The surface this nanobody covers is a largely hydrophobic helix near the start of the target chain, together with the strands and loops that lie beside it. The target is a phage tail fiber protein from Nocardiopsaceae, and the sequence may represent just one of its domains. Every structure and binding effect described here comes from computation, and nothing has been measured.

Target sequence: MAFTNNLFHPMLSAAASTAVEASLHTAAPDGDGSDEVSGGEYERLPVSWESPAGGSIAATGELAFSTPAMTGDTEVTHVGLRDAEGNWLGPVPLAQAQPSPTPSVVTVEPLVLDMAAGVATARARVKKK

Starting nanobody: QVQLVESGGGLVQAGGSLRLSCAASGYTDSILAMGWFRQAPGKEREGVAAMGVRGSMTLYADSVKGRFTISRDKGKNTVYLQMDSLKPEDTATYYCAAMVRLPDGSLEVQWGQGTQVTVSS

A model of the two together, with the target as the first chain:
């Protein structure tokens, strides 16, 4: 039975609200959130969500992660999501991988769960510290 | 796959109460939210209540606020719909739904088979 995406906006809000923490990863994470960035001033960040529109929901504002110096062949490729108990909820691939050859800030905006397109998406940019 | 089994429907007089249950089984780690929908004969299916599986967010249709309460069983993927002050217009088939994140990252809704609630005047 097919329904319009607007029917599911309340469930989409509830689903997104389950994801309260974001992390960065250097390869496609496995079911436990492997390949997470570590070191330097890197820490996971809290995430909150806007109201849904058009069958999608976006994280509020931007997520600005401090990233350590990483080797030239290591890049940030994914955002990971976790619930309030720390359980892994799955990865979101970045549209483009982001290097961090020196300590940097990797900013993720937007981070979107899109039921209409059937994908979760994220974009990031990097600035040297 | 996630399987959803509803129970608790039945016939009740106006002003009465019922409690619906929905038990999820299978790949339940993929569930992000669960909710209740209803469909009366000749009408479109409508959302009734929803909640995040591990969060505290709950959402209700305006027509049921203050009368219906969604809740969950910690440690299991079971949600409940406590329905109080029932009215004849609450008569419908009630469906449980789960919003799941598929392995490819997409979101999908999976449905139960439905349970009938009939409220007599």
């Amino acid at each position: 039975m097919a329904f319009t995406n607007n029917l599911f906006h309340p469930m989409l809000s509830a689903a997104a609200s389950t994801a309260v923490e974001a992390s960065l990863h250097t390869a496609a994470p496995d079911g436990d959130g492997s390949d997470e960035v570590s070191g330097g001033e890197y820490e996971r960040l809290p995430v909150s969500w806007e109201s849904p529109a058009g069958g999608s929901i976006a994280a509020t504002g931007e997520l600005a992660f401090s990233t350590p110096a990483m080797t030239g062949d290591t890049e940030v490729t994914h955002v990971g999501l976790r619930d309030a108990e720390g359980n892994w909820l799955g990865p979101v691939p970045l549209a483009q991988a982001q290097p961090s050859p020196t300590p940097s800030v990797v900013t993720v905006e937007p981070l979107v769960l899109d039921m209409a397109a059937g994908v979760a998406t994220a974009r990031a940019r990097v600035k040297k510290k | 796959q996630v399987q959803l089994v509803e129970s608790g429907g039945g016939l009740v007089q106006a002003g009465g109460s019922l409690r619906l249950s929905c038990a999820a089984s299978g790949y339940t780690d993929s569930i992000l939210a669960m909710g209740w929908f209803r469909q009366a004969p000749g009408k479109e299916r409508e959302g009734v209540a929803a909640m995040g599986v591990r969060g505290s967010m709950t959402l209700y249709a305006d027509s049921v606020k203050g009368r219906f309460t969604i809740s969950r069983d910690k440690g299991k993927n079971t949600v409940y719909l406590q329905m109080d002050s029932l009215k004849p217009e609450d008569t419908a088939t009630y469906y449980c739904a789960a919003m799941v994140r598929l392995p490819d990252g997409s979101l999908e809704v999976q449905w139960g088979q439905g349970t009938q609630v009939t409220v007599s005047s």

Residues are numbered sequentially along each chain, without an antibody numbering scheme. Each replacement is made in the binder, and each variant is built from and compared with the current lead, which at first is the starting nanobody.

The first variant is p.Gly52Trp, in CDR2, where the glycine only grazes target Ala14 and Thr18. The result is a large predicted loss. The variant cannot be placed on the target with confidence, so its contacts are unknown. A likely explanation is that the backbone here lies too close to the helix to leave room for an indole ring.

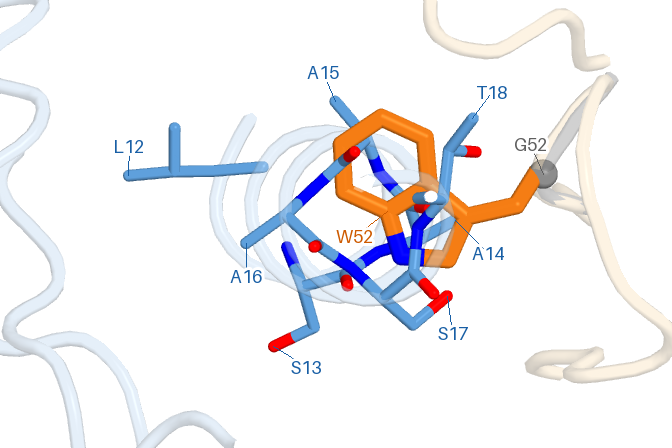
Close-up of p.Gly52Trp laid onto the earlier design's pose beside target Ala14, Ala15 and Thr18, with the old side chain gray, the new one orange and target residues blue. These views use one predicted model apiece and draw its polar contacts as dashes; the text follows the consensus of the predictions, so the two can differ.

In p.Leu59Tyr, also in CDR2, the outgoing leucine rests against target Pro10. This brings a predicted gain, and the variant becomes the current lead. Tyrosine keeps the Pro10 contact, while in CDR3 binder Leu107 now meets target Leu113. Aromatic rings often stack well on proline, but the benefit could also come from that distant adjustment.

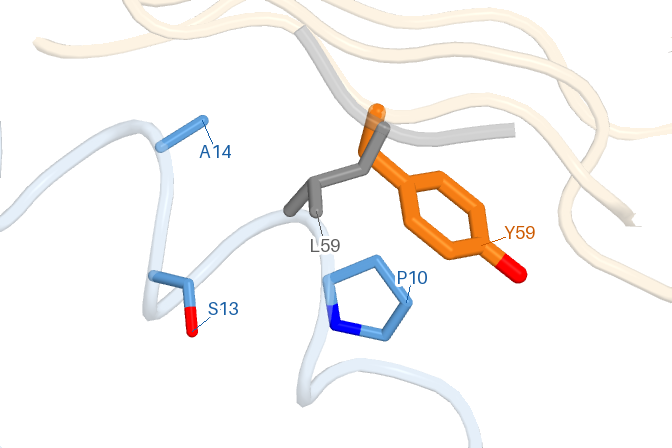
Close-up of p.Leu59Tyr with target Pro10, Ser13 and Ala14.

With p.Arg101Leu we move to CDR3, where the arginine lies on target Gly90 and hydrogen-bonds to the backbone of Leu89 and Pro91. A large predicted gain follows, making this the current lead. Leucine gives up those hydrogen bonds but stays on Gly90. Further along the loop, binder Gly105 forms a backbone hydrogen bond with target Ala120, and binder Leu107 reaches target Val119. Binder Ala50 also picks up target Pro10, while binder Met99 leaves target Ala15. A compact, uncharged side chain probably costs less to shield from water here and lets CDR3 settle against the target strand.

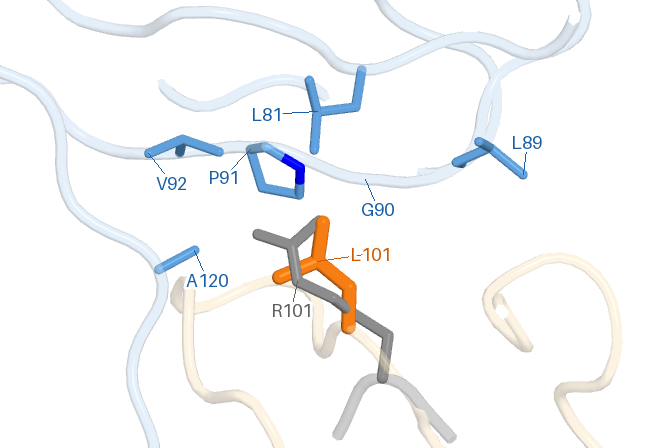
Close-up of p.Arg101Leu with target Leu89, Gly90, Pro91 and Ala120.

Nearby, p.Met99Phe replaces a CDR3 methionine nestled among target Met11, Leu12 and Met115. The outcome is a predicted loss. Phenylalanine keeps those partners and adds Ala15, and binder Leu107 gains target Gly118 and Ala120. However, binder Phe37 parts from target Phe8, and binder Ala50 from target Pro10. The rigid ring may shift the helix where flexible methionine could adapt to it.

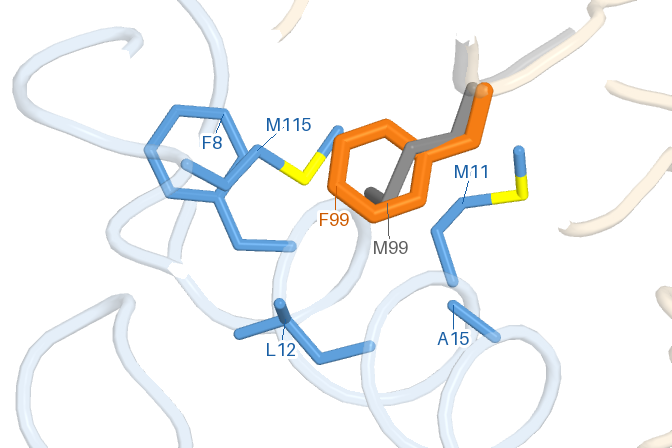
Close-up of p.Met99Phe with target Met11, Leu12, Ala15 and Met115.

The variant p.Tyr59Lys exchanges the ring lying on target Pro10 for a long, charged side chain. Predicted binding is essentially unchanged, so tyrosine stays. Lysine also touches Pro10, presumably through its methylene groups, and binder framework residues Arg45 and Trp111 pick up target Phe3. Since lysine does about as well, aromatic stacking alone is an unlikely explanation for tyrosine's earlier gain.

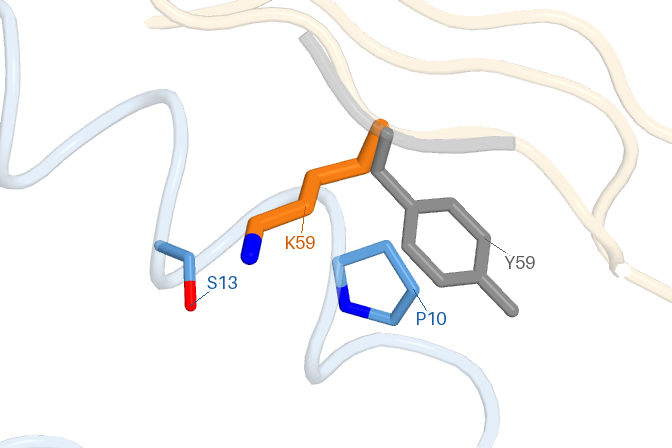
Close-up of p.Tyr59Lys with target Pro10 and Ser13.

In CDR3, p.Gly105Ala adds a methyl group to the residue whose backbone bonds to that of target Ala120. There is neither a predicted gain nor a loss, and the lead keeps glycine. Alanine preserves the bond and also touches target Pro93. The useful feature here seems to be the main chain, which both residues supply.

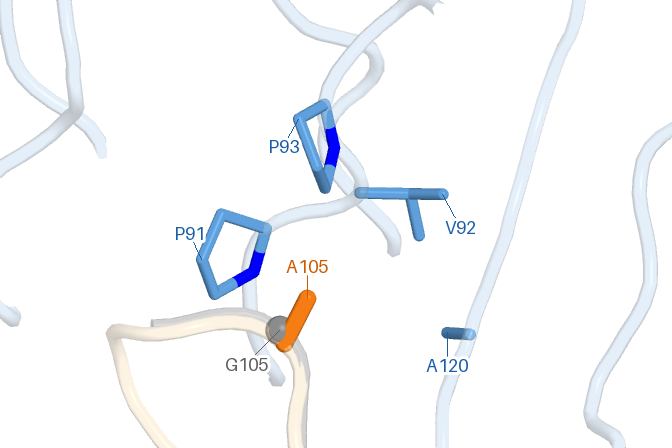
Close-up of p.Gly105Ala with target Pro91, Pro93 and Ala120.

The CDR1 replacement p.Ala33Pro alters a residue seated against target Ala14 and Ala15. It gives a predicted loss. Proline retains both contacts and reaches target Met11, but binder Ala50 loses its own contact with Met11. Proline restricts the backbone and removes an amide hydrogen, which may disturb the fit so close to the helix.

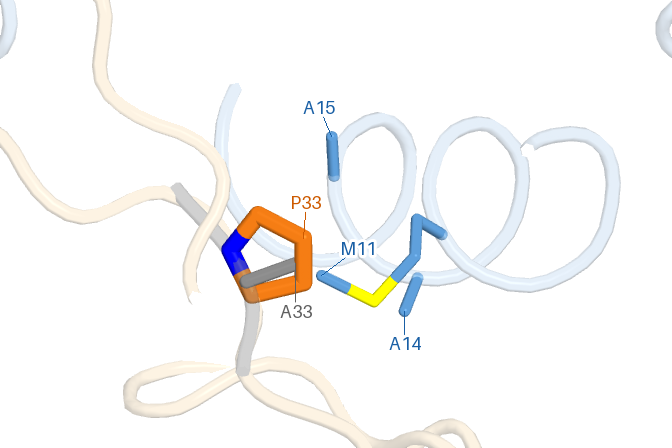
Close-up of p.Ala33Pro with target Met11, Ala14 and Ala15.

One position earlier, p.Leu32Gln replaces a leucine that contacts target Ala15 and Leu89 and hydrogen-bonds through its backbone to Thr18. The prediction holds level, and leucine is retained. Glutamine drops those interactions and instead hydrogen-bonds to the backbone of Leu89. The new polar contact appears roughly to offset what is surrendered.

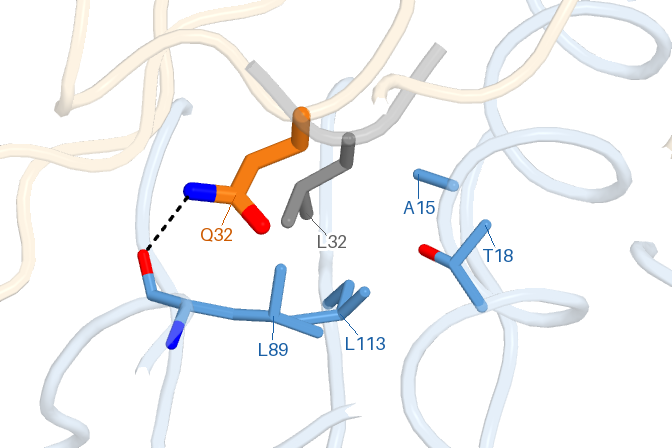
Close-up of p.Leu32Gln with target Ala15, Thr18 and Leu89.

The next variant combines p.Ser30Gly, p.Met57Phe and p.Tyr59Leu. Beforehand, Ser30 in CDR1 hydrogen-bonds to the backbone of target Leu89, Met57 in CDR2 lies on target Ser13 and Ala14, and Tyr59 covers target Pro10. Together the replacements yield a predicted gain, and all three pass into the current lead. Gly30 only brushes Leu89, Phe57 extends across Ser13, Ala14 and Ser17, and Leu59 keeps Pro10. A flat ring could suit this run of small helix residues, but no replacement can be credited individually. In particular, the return to leucine at position 59 may help, hinder or do nothing in this setting.

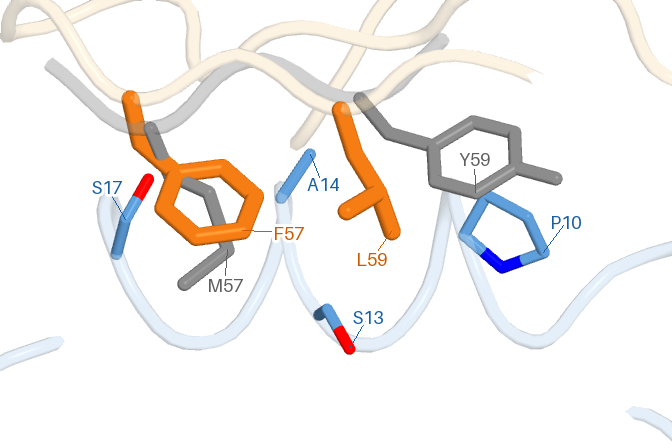
Close-up of p.Met57Phe and p.Tyr59Leu with target Pro10, Ser13, Ala14 and Ser17.

In p.Arg54Gly, CDR2 gives up an arginine that leans on target Thr18 and Asp83 and forms a salt bridge with the latter. The variant shows no appreciable predicted change, and arginine remains in the lead. Glycine keeps only a faint contact with Thr18. Salt bridges at a protein surface often contribute little, because water solvates both charges well, and that may be the case here.

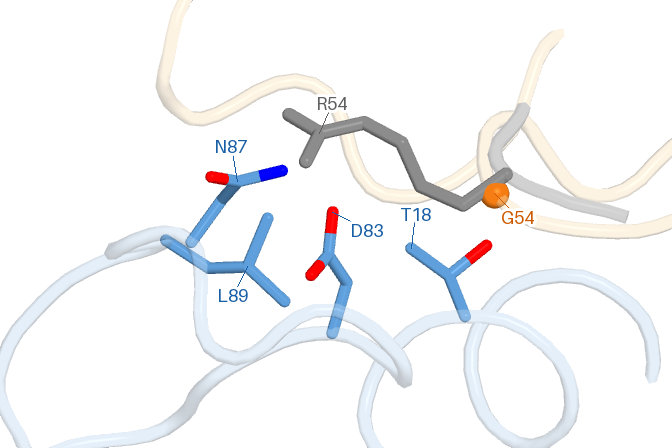
Close-up of p.Arg54Gly with target Thr18, Asp83, Asn87 and Leu89.

The CDR3 proline replaced in p.Pro103Leu scarcely reaches target Pro91. Predicted binding stays about where it was, and the replacement is not kept. Leucine comes near target Pro29, Asp30, Gly31, Trp88 and Pro91 without settling firmly on any of them. Such glancing contacts probably bury too little surface to matter.

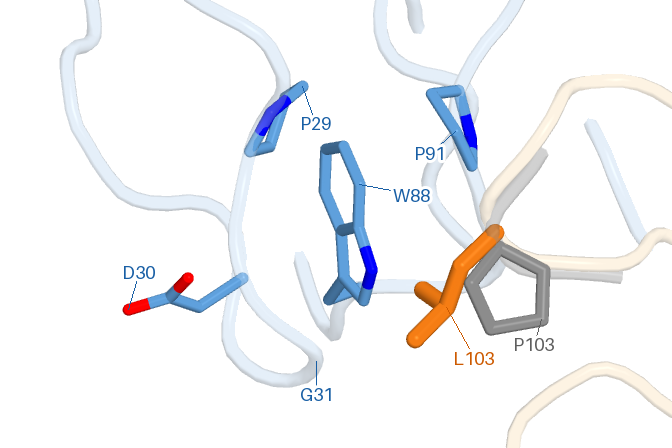
Close-up of p.Pro103Leu with target Pro29, Asp30, Gly31, Trp88 and Pro91.

Back in CDR1, p.Tyr27Leu changes a tyrosine in light contact with target Leu89. This is neutral in the prediction, leaving the lead as it is. Leucine finds no consistent partner on the target, which suggests that the position lies at the fringe of the interface.

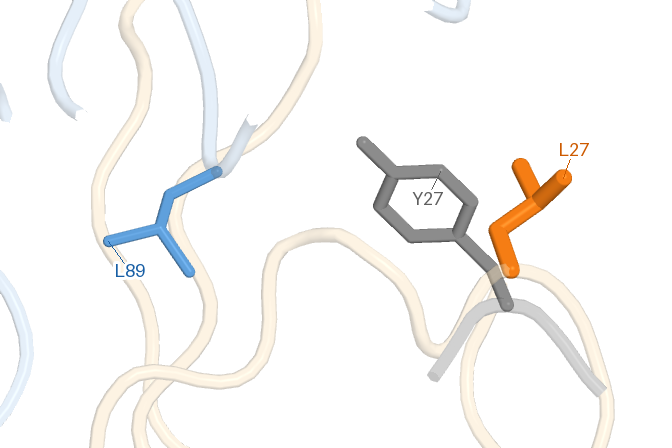
Close-up of p.Tyr27Leu with target Leu89.

The variant p.Leu107Phe changes a CDR3 leucine that lies against target Leu113, Asp114, Met115, Gly118 and Val119, with a backbone hydrogen bond to the backbone of Gly118. No predicted gain or loss emerges, so leucine stays. Phenylalanine preserves the bond and most of the packing, trading Gly118 for Leu12. This patch seems to accept either hydrophobic shape.

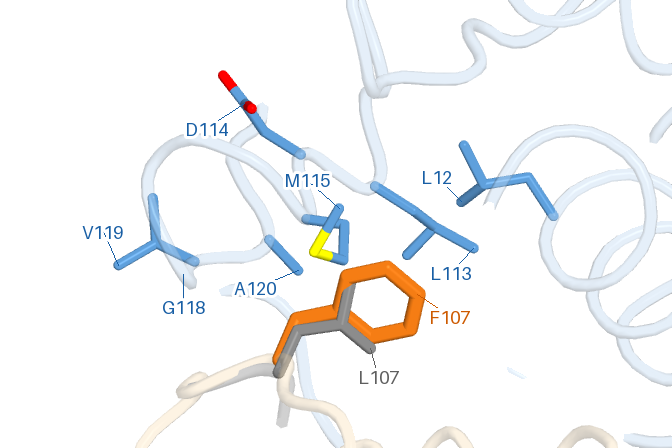
Close-up of p.Leu107Phe with target Leu12, Leu113, Met115, Gly118 and Val119.

With p.Gly35Ile, a branched side chain goes into a CDR1 position that only skims target Met11. A predicted loss results. Isoleucine makes firm contact with Met11, as does binder Val109, and binder Met99 and Leu107 gain target Ala15 and Ala120, respectively. Yet binder Ala33 and Ala50 both lose Met11, and binder Phe37 loses target Phe8. The space left by glycine probably helps accommodate Met11, so filling it displaces the methionine from its other partners.

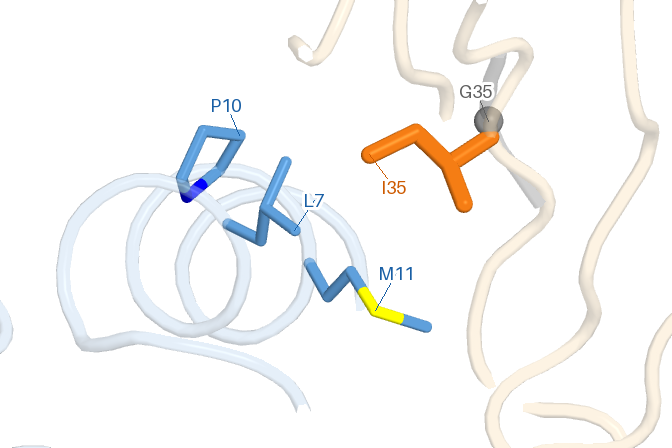
Close-up of p.Gly35Ile with target Leu7, Pro10 and Met11.

In CDR2, p.Ala50Tyr enlarges an alanine that meets target Pro10 and Met11. The two designs are about even in predicted binding, and alanine is kept. Tyrosine contacts the same pair, while binder Phe37 slips off target Phe8. There appears to be room for the ring, but no net benefit from it.

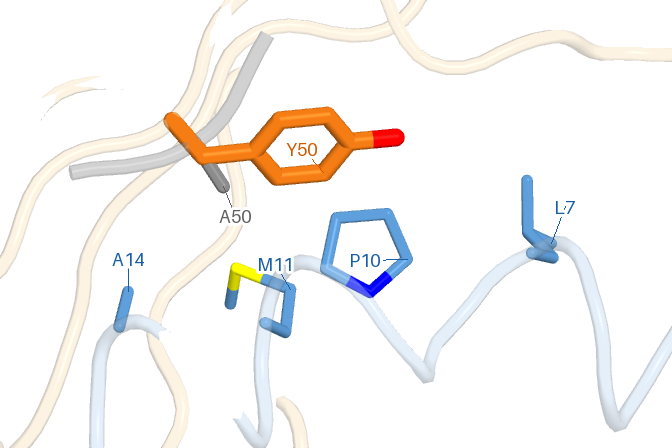
Close-up of p.Ala50Tyr with target Leu7, Pro10, Met11 and Ala14.

The replacement p.Gly52Thr revisits the glycine that sits lightly against target Ala14, Ser17 and Thr18. The predicted loss is large. Threonine presses on Ala14 and Thr18, and binder Arg54 gains target Leu89, but binder Ala33 leaves target Ala15 and the backbone of binder Val53 loses its hydrogen bond to Thr18. Taken with the tryptophan result, this suggests that even a modest side chain obstructs close approach to the helix. The loop may also need glycine's backbone freedom.

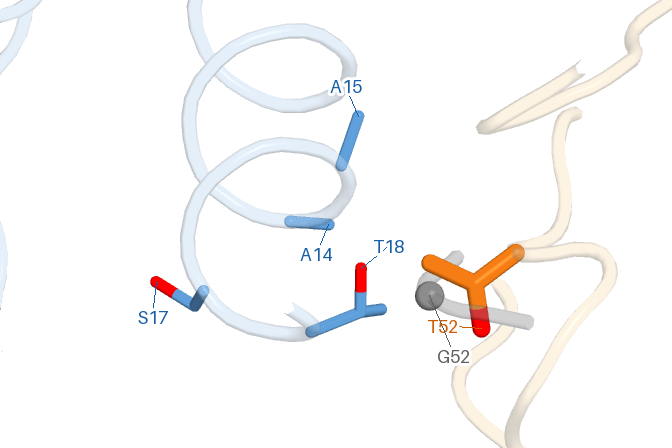
Close-up of p.Gly52Thr with target Ala14, Ala15, Ser17 and Thr18.

In p.Ile31Phe, the original CDR1 isoleucine has only marginal contact with target Thr18 and Leu89. The prediction hardly moves, and the lead is unchanged. Phenylalanine is just as loosely associated with those residues, so its extra surface probably goes unused.

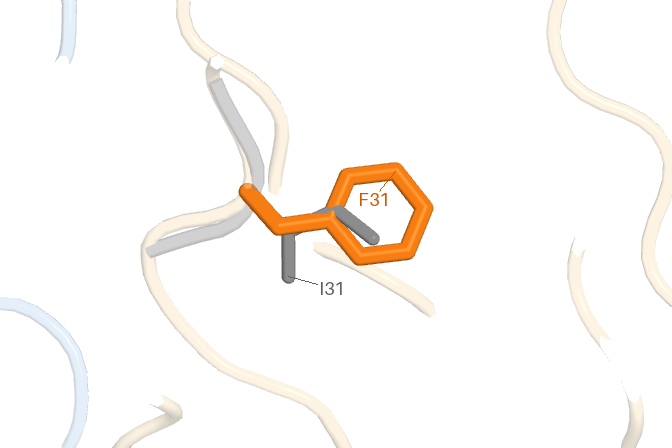
Close-up of p.Ile31Phe, with no target residue near enough to be drawn.

The variant p.Ala33Ser adds a hydroxyl to the alanine, which in the current lead touches target Met11, Ala14 and Ala15. Predicted binding is much the same, and alanine stays. Serine keeps these contacts and hydrogen-bonds to the backbone of Met11. The bond may merely repay the cost of taking the hydroxyl out of water. Unlike proline, serine keeps the position small without constraining its backbone.

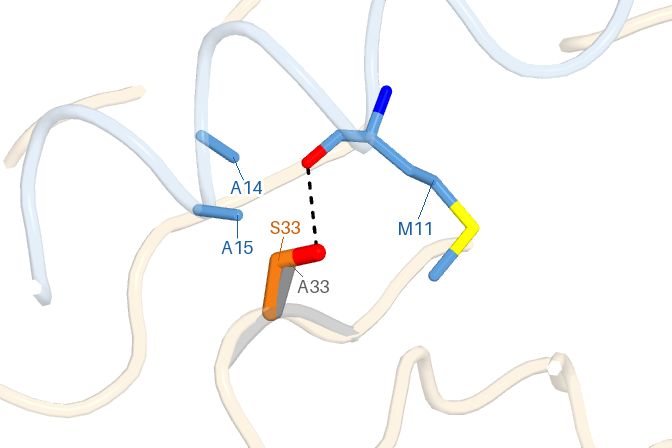
Close-up of p.Ala33Ser with target Met11, Ala14 and Ala15.

The best design overall is therefore the lead established by the triple replacement. It differs from the start by p.Ser30Gly, p.Met57Phe and p.Arg101Leu, with position 59 back at leucine. It shows a large predicted gain over the starting nanobody, and its interface is modelled with confidence.

Final nanobody: QVQLVESGGGLVQAGGSLRLSCAASGYTDGILAMGWFRQAPGKEREGVAAMGVRGSFTLYADSVKGRFTISRDKGKNTVYLQMDSLKPEDTATYYCAAMVLLPDGSLEVQWGQGTQVTVSS

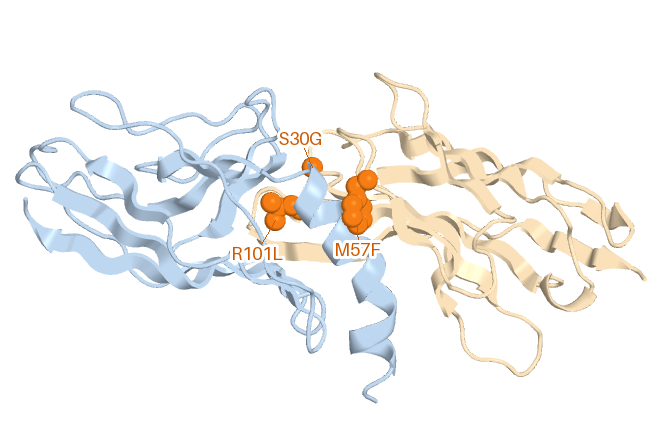
The whole final complex, with the target pale blue, the binder pale orange and the side chains that differ from the start shown as orange spheres.

The predictions favor a binder that fits closely and hydrophobically around the target helix. Binder Ala33, Phe37, Ala50, Ala97 and Met99 surround target Met11, while binder Phe37, Val109 and Trp111 cover target Phe8. Glycine is preferred at binder positions 52 and 35, alanine or serine at 33, and flexible methionine at 99. Phe57 lies along the helix, though its support comes only from a combined variant, and position 59 can meet target Pro10 with several kinds of side chain.

Beside the helix, the predictions favor leucine over arginine at binder position 101, against target Gly90, and accept leucine or phenylalanine at 107. The final model is also held by hydrogen bonds from the backbone of binder Gly105 and Leu107 to target Ala120 and Gly118, and from that of binder Leu32 and Val53 to target Thr18. Little is predicted to depend on the salt bridge to target Asp83 or on the fringe side chains at binder positions 27, 31 and 103. The things to avoid are a side chain at 52, bulk at 35, proline at 33 and a rigid ring at 99, all of which appear to crowd the helix or disturb the fit against it.